The target is a winged helix-turn-helix transcriptional regulator from Alphaproteobacteria, possibly a single domain of it. Its site is mostly helical, with exposed leucines among charged and polar side chains.

Target sequence: MKWQQLGDTHCPVGQAASLLGDRWTLLILRELFLGARRFDEFEAAIGLSPHLLSLRLKRLVAEGILRREGTTRPLYRLTEQGRALQPVILTMAAWGNRWRVGPEPAIRHRHTACGADFTPVLCCSECGEPVGLDVEAHVDGSLQAERAGQVEAFRERRRLTARAASDR

Starting design, an 84-residue minibinder: DEAREELKEEFEEVLDFLVADAEHMRRRYAGDDPELQEKYDDAIEEFEEAVNNLFDENPDKSNEEINKIFTKILDEAMEKIYGR

Backbone model:
Amino acid sequence: MKWQQLGDTHCPVGQAASLLGDRWTLLILRELFLGARRFDEFEAAIGLSPHLLSLRLKRLVAEGILRREGTTRPLYRLTEQGRALQPVILTMAAWGNRWRVGPEPAIRHRHTACGADFTPVLCCSECGEPVGLDVEAHVDGSLQAERAGQVEAFRERRRLTARAASDR
Amino acid sequence: DEAREELKEEFEEVLDFLVADAEHMRRRYAGDDPELQEKYDDAIEEFEEAVNNLFDENPDKSNEEINKIFTKILDEAMEKIYGR
Repeated sequence: MKWQQLGDTHCPVGQAASLLGDRWTLLILRELFLGARRFDEFEAAIGLSPHLLSLRLKRLVAEGILRREGTTRPLYRLTEQGRALQPVILTMAAWGNRWRVGPEPAIRHRHTACGADFTPVLCCSECGEPVGLDVEAHVDGSLQAERAGQVEAFRERRRLTARAASDR
Repeated sequence: DEAREELKEEFEEVLDFLVADAEHMRRRYAGDDPELQEKYDDAIEEFEEAVNNLFDENPDKSNEEINKIFTKILDEAMEKIYGR
């Protein structure tokens, strides 16, 4: 299954992955949060071919993540929806800094309000405390039905594969 | 030539990406509208055919010339798929 096909799901993670599950798209978003706005800035930072970069930028515009300003040398800017992805990129960078890039962090973020370099902390919207492993997930409605159907489709495929092997 | 093979690999990657994304756009935005469904289907088919035949239809063209032709093909396809 291609990652774009995840967008046919009621799963919110699947919806996000259908947009963000391309490694180059994530790096483009990182560059936007670092201040890149012109095509040549993305090209220099990422090393993706012009065709593949153009395709991704136009896709992000069509999906409402970016808006394009100008025609000859356009600027790309984050929309409100696009800016809402900043916590996602910050958390990915923190994970990468801790577990994949070592021994020193490769990207540092400064909190302008307090002036400190920071690591993002996910906090509960209701009590303000950090959210750790104390999470219960509840799957409801259309996603519950979708998941049940996927399990049944898997079981049916397994039955058919076993029958075909037996008939040989 | 290695440069020509790299160009072919790039165009195939673009083809795979845009076709899959166009199928997503069709499902997301066309709904039950048969005219809009056909618009996406036609755009996909035209793009696939143009890219799959590009090198065979242009055996005497340089890599730079092929790249310019592909750029036009891609720009037209992106407008049909993303310009909705």

Helix 1 of the binder runs past the target's S49, L52, L55 and R59 toward its N-terminal residues, while helix 3 meets the target's H51, L55, K58 and A62. All structures and binding effects here come from computer modelling, not measurement. Mutations are always in the binder, and the contact partners named are the target's. Each trial modifies the baseline, the best design so far.

Trial 1 combines E10S, D21E and T71N. The original E10 hydrogen-bonds to S49, D21 touches Q4 and forms a salt bridge with R59, and T71 hydrogen-bonds to H51. Predicted affinity is far lower, and the model cannot place the binder reliably. Altering the reach of several polar side chains may disrupt their pairings, but no single mutation can be blamed.

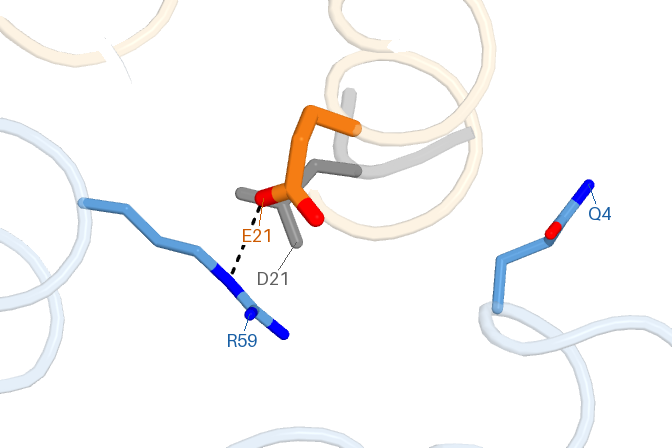
D21E beside the target's Q4 and R59, with the old side chain gray, the new one orange and target residues blue. Here and below, any dashes link polar atoms that lie close in one sampled model; the discussion ignores those that don't recur across predictions.

Trial 2 makes N67D in helix 3, where the asparagine only grazes H51. The modelled interaction is essentially unchanged, and the baseline stays. D67 gains a hydrogen bond to H51 while the binder's T71 loses its own, so one bond probably just replaces another.

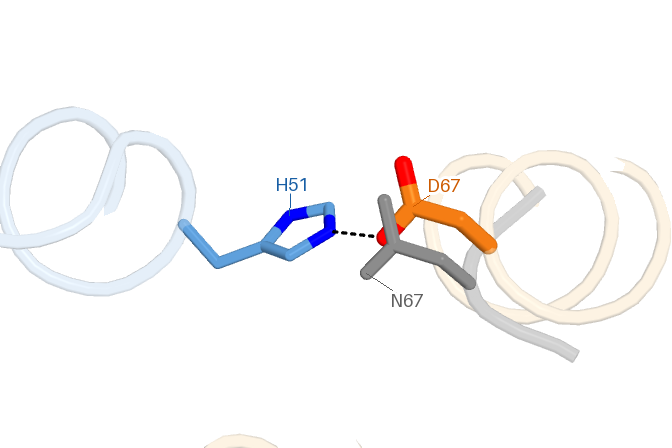
N67D with the target's H51.

Trial 3 introduces H24L in helix 1, replacing a histidine in faint contact with Q4, G7 and E63. The mutation is predicted to improve binding and enters the baseline. L24 nestles against W3, Q4, G7 and S18, and the binder's F17, E23 and M25 gain contacts with D22, Q4 and E63, respectively. An aliphatic side chain likely fits the surface beside the tryptophan better than a polar ring does.

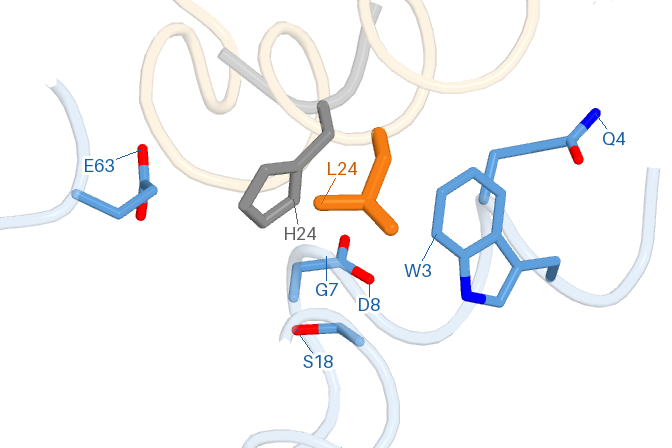
H24L among the target's W3, Q4, G7, D8, S18 and E63.

Trial 4 brings together F11I, E23V and Y29W. In the baseline, F11 brushes H51, E23 rests against Q4, and Y29 lies against E63 and hydrogen-bonds to it. The calculation strongly disfavors the set. I11 has no lasting contact, V23 only skims Q5, and W29 only skims A62 and E63. The binder's L24 also loses S18. Loss of the tyrosine hydroxyl could contribute, although the interface loosens in several places.

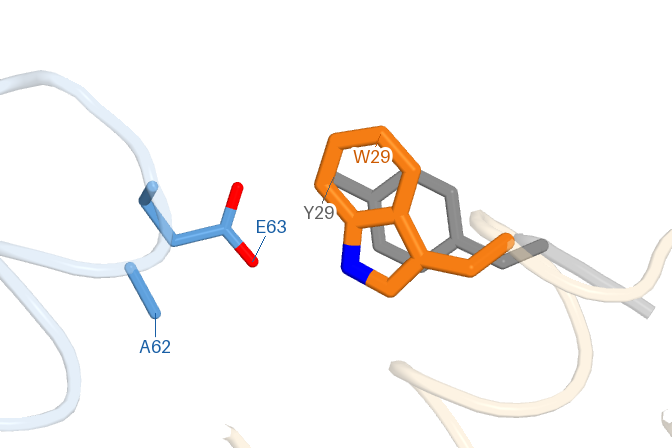
Y29W near the target's A62 and E63.

Trial 5 tests F70K, at a helix 3 phenylalanine that leans on H51. The modelled interaction gets much weaker, with no dependable bound arrangement. A flexible, charged lysine is presumably a poor substitute for a ring against the histidine, and it may also unsettle the binder's own core.

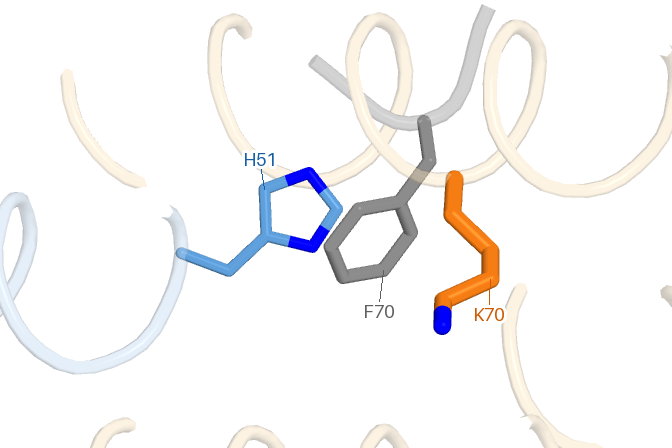
F70K beside the target's H51.

Trial 6 applies D21I, R27Y and R28W. D21 touches W3 and pairs with R59, while R27 lies along Q5, G7 and D8 and pairs with D8. R28 touches G7, hydrogen-bonds to Q15 and S18, and forms a salt bridge with E63. Together the mutations are predicted to impair binding severely, and no credible complex emerges. None of the replacements can form a salt bridge, which plausibly matters on such a charged surface.

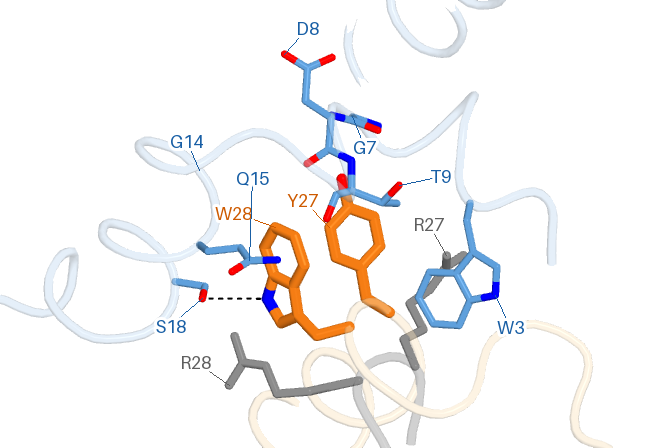
R27Y and R28W with nearby target residues, including G7, D8, Q15 and S18.

Trial 7 makes F17A, L24I and Y82F. F17 contacts W3, D22, L55, R56 and R59; L24 sits against W3, Q4, G7 and S18; and Y82 covers L55, K58, R59 and A62. Predicted affinity is higher, and all three mutations join the baseline.

A17 makes only light contact with L52, L55 and R56. I24 adds L6 to the leucine's partners, and F82 keeps those of the tyrosine. Elsewhere, the binder's E13 and D21 gain salt bridges with R23 and R56, respectively, though its R84 loses one with E63 and its R28 comes close to the like-charged R59. Removing the bulky ring at 17 may let the acidic side chains reach those arginines, but the credit cannot be divided among the mutations.

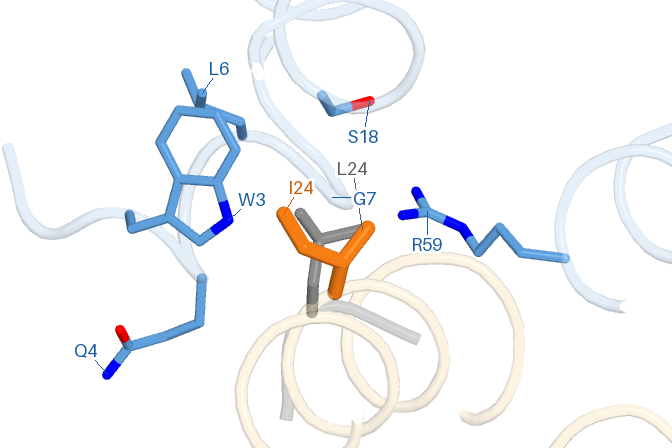
L24I among the target's W3, Q4, L6, G7, S18 and R59.

Trial 8 combines A20F, D21I and E23L. A20 lightly touches W3, D21 bridges R56 and R59, and E23 rests against Q4. This variant is heavily disfavored by the calculation. F20 reaches W3, I21 lies against L55 and R59, and L23 keeps Q4, but the salt bridges at 21 are gone. The binder's I24 also loses W3, E10 its hydrogen bond to S49, and E13 its salt bridge with R23. The added nonpolar contact apparently cannot make up for these losses.

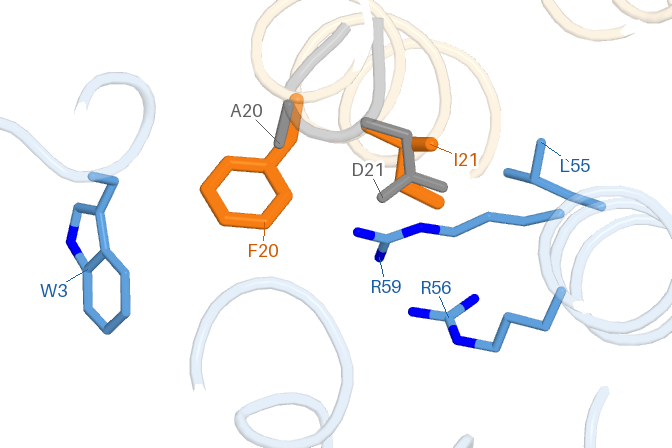
D21I and A20F beside the target's W3, L55, R56 and R59.

Trial 9 introduces R27Y, L74H and M78L. R27 runs along Q4, Q5, G7 and D8 and pairs with D8, L74 touches H51, and M78 spans S54, L55 and K58. The modelled interaction gets far weaker. Y27 keeps most of the arginine's neighbors without the salt bridge, H74 still meets H51, and L78 reaches only L55. The binder's E10 and E13 lose S49 and R23, although its E23 gains a hydrogen bond to Q4 and its I24 gains contact with R59. Lost charge pairing and shorter reach at 78 are both possible causes.

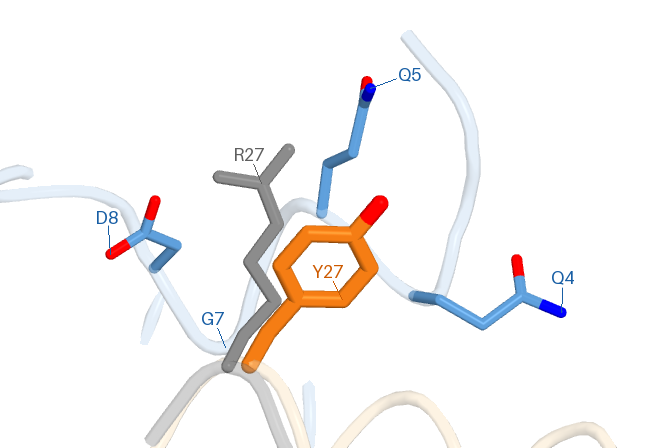
R27Y with the target's Q4, Q5, G7 and D8.

Trial 10 changes helix 3 with N67H, F70W and M78F. In this baseline N67 hydrogen-bonds to H51, F70 leans on the same histidine, and M78 lies across S54, L55 and K58. Predicted affinity falls sharply, and the binder's placement becomes uncertain. Each replacement is bulkier, so together they may crowd this face of the helix.

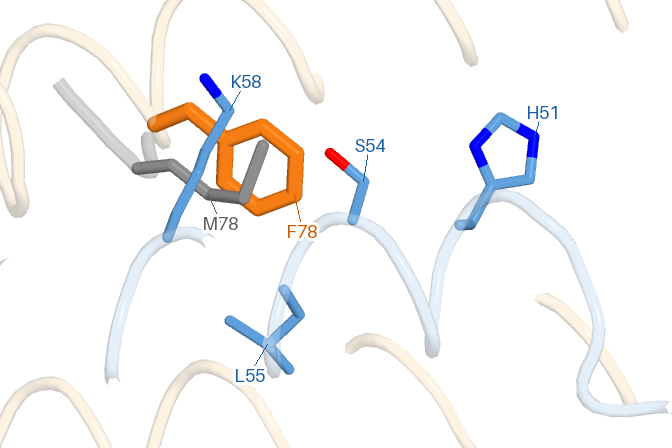
M78F near the target's H51, S54, L55 and K58.

Trial 11 makes A20G, T71M and L74H. A20 and T71 only brush W3 and H51, respectively, while L74 sits against H51. The combination is predicted to impair binding greatly and yields no trustworthy complex. Glycine may destabilize helix 1, and the other mutations may disturb the fit around H51. L74H also appears in trial 9, but neither trial isolates it.

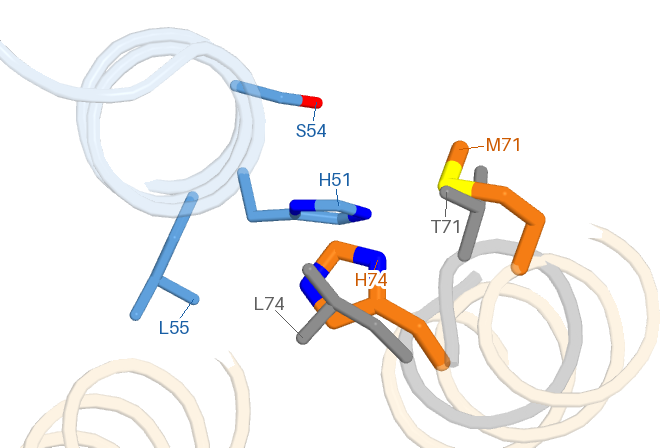
L74H and T71M beside the target's H51, S54 and L55.

Trial 12 tests T71S alone, at a threonine that now just grazes H51. The calculation shows no real preference, so the baseline keeps T71. Serine makes the same faint contact, suggesting that the threonine's methyl group adds little.

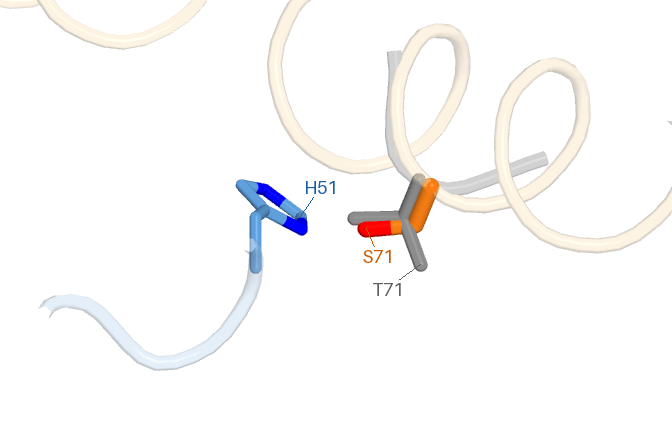
T71S with the target's H51.

Trial 13 makes R84Q at the binder's C-terminus, where the arginine has no persistent partner. Predicted affinity stays about level, and the mutation is not kept. Glutamine finds no steady contact either, consistent with a position outside the working interface.

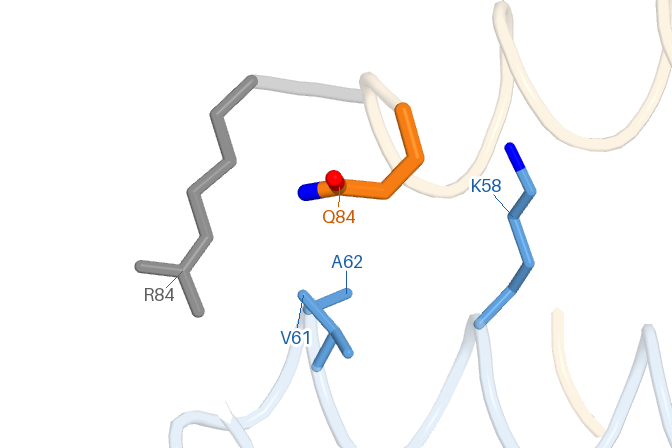
R84Q near the target's K58, V61 and A62, with the old binder laid onto the new pose.

Trial 14 applies I24H, restoring the starting residue in place of an isoleucine that contacts W3, Q4, L6, G7 and S18. The modelled interaction gets weaker. H24 instead lies against R59 and hydrogen-bonds to R59 and E63, while the binder's E13, M25 and R27 lose their links to R23, E63 and G7, respectively. In agreement with trial 3, a snug nonpolar fit here seems worth more than the histidine's hydrogen bonds.

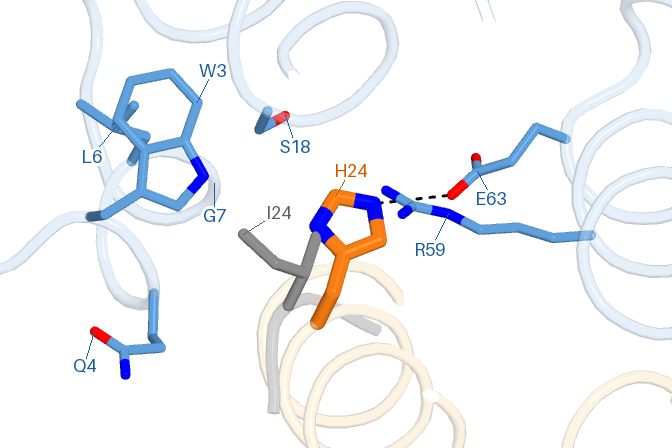
I24H among the target's W3, Q4, L6, G7, S18, R59 and E63.

Trial 15 combines R28L, L74Y and F82Y. R28 hydrogen-bonds to the G7 backbone, Q15 and S18, and pairs with E63 despite lying near R59. L74 touches H51, and F82 covers L55, K58, R59 and A62. The calculation disfavors the variant by a wide margin and gives no reliable pose. Tyrosine at 82 is accommodated in earlier baselines, so the loss of the arginine's polar network or crowding at 74 is the likelier cause.

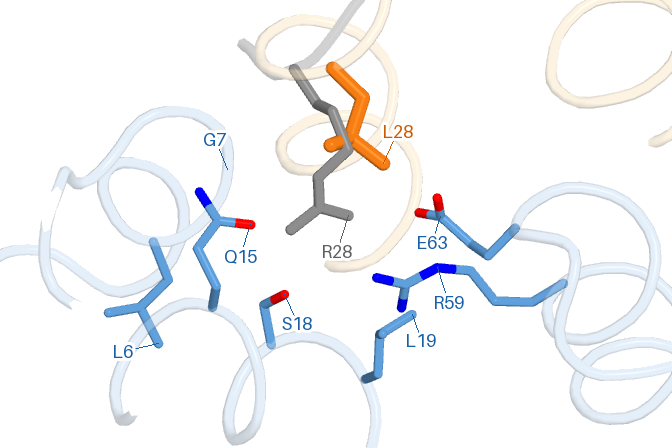
R28L near the target's G7, Q15, S18, R59 and E63, with the variant laid onto the earlier design's pose.

The best design overall comes from trial 7 and differs from the start by F17A, H24I and Y82F. Its predicted binding is far stronger than the starting design's, and its interface is modelled with confidence.

Final sequence: DEAREELKEEFEEVLDALVADAEIMRRRYAGDDPELQEKYDDAIEEFEEAVNNLFDENPDKSNEEINKIFTKILDEAMEKIFGR

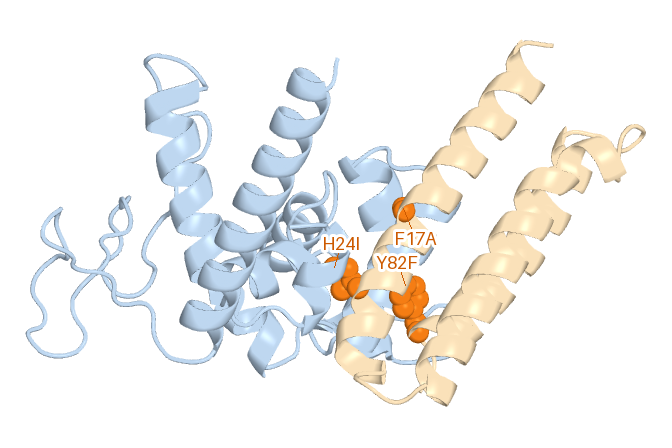
The whole final complex, with the target pale blue, the binder pale orange and side chains that differ from the start as orange spheres.

Against this target, the predictions favor well-fitted nonpolar side chains surrounded by complementary charges. Single mutations give the clearest evidence: binder position 24 does better with leucine or isoleucine than histidine, facing the target's W3, G7 and S18, and position 70 does much better with phenylalanine than lysine, facing H51. The best design also places L74 against H51, and M78 and F82 over L55 and K58. Alanine at 17 suffices, though it is only tested alongside other mutations.

The favored polar pattern has binder acids E13, D21 and E79 facing the target's R23, R56/R59 and K58, and binder arginines R27 and R28 facing D8 and E63. The binder's E10, Y29 and N67 add hydrogen bonds to S49, E63 and H51. Combinations that swap the charges at 21, 27 or 28 for uncharged bulk, or enlarge the helix 3 residues around H51, fare poorly in the calculation and are best avoided, though individual blame remains uncertain. The mild substitutions tried singly at 67, 71 and 84 make little predicted difference.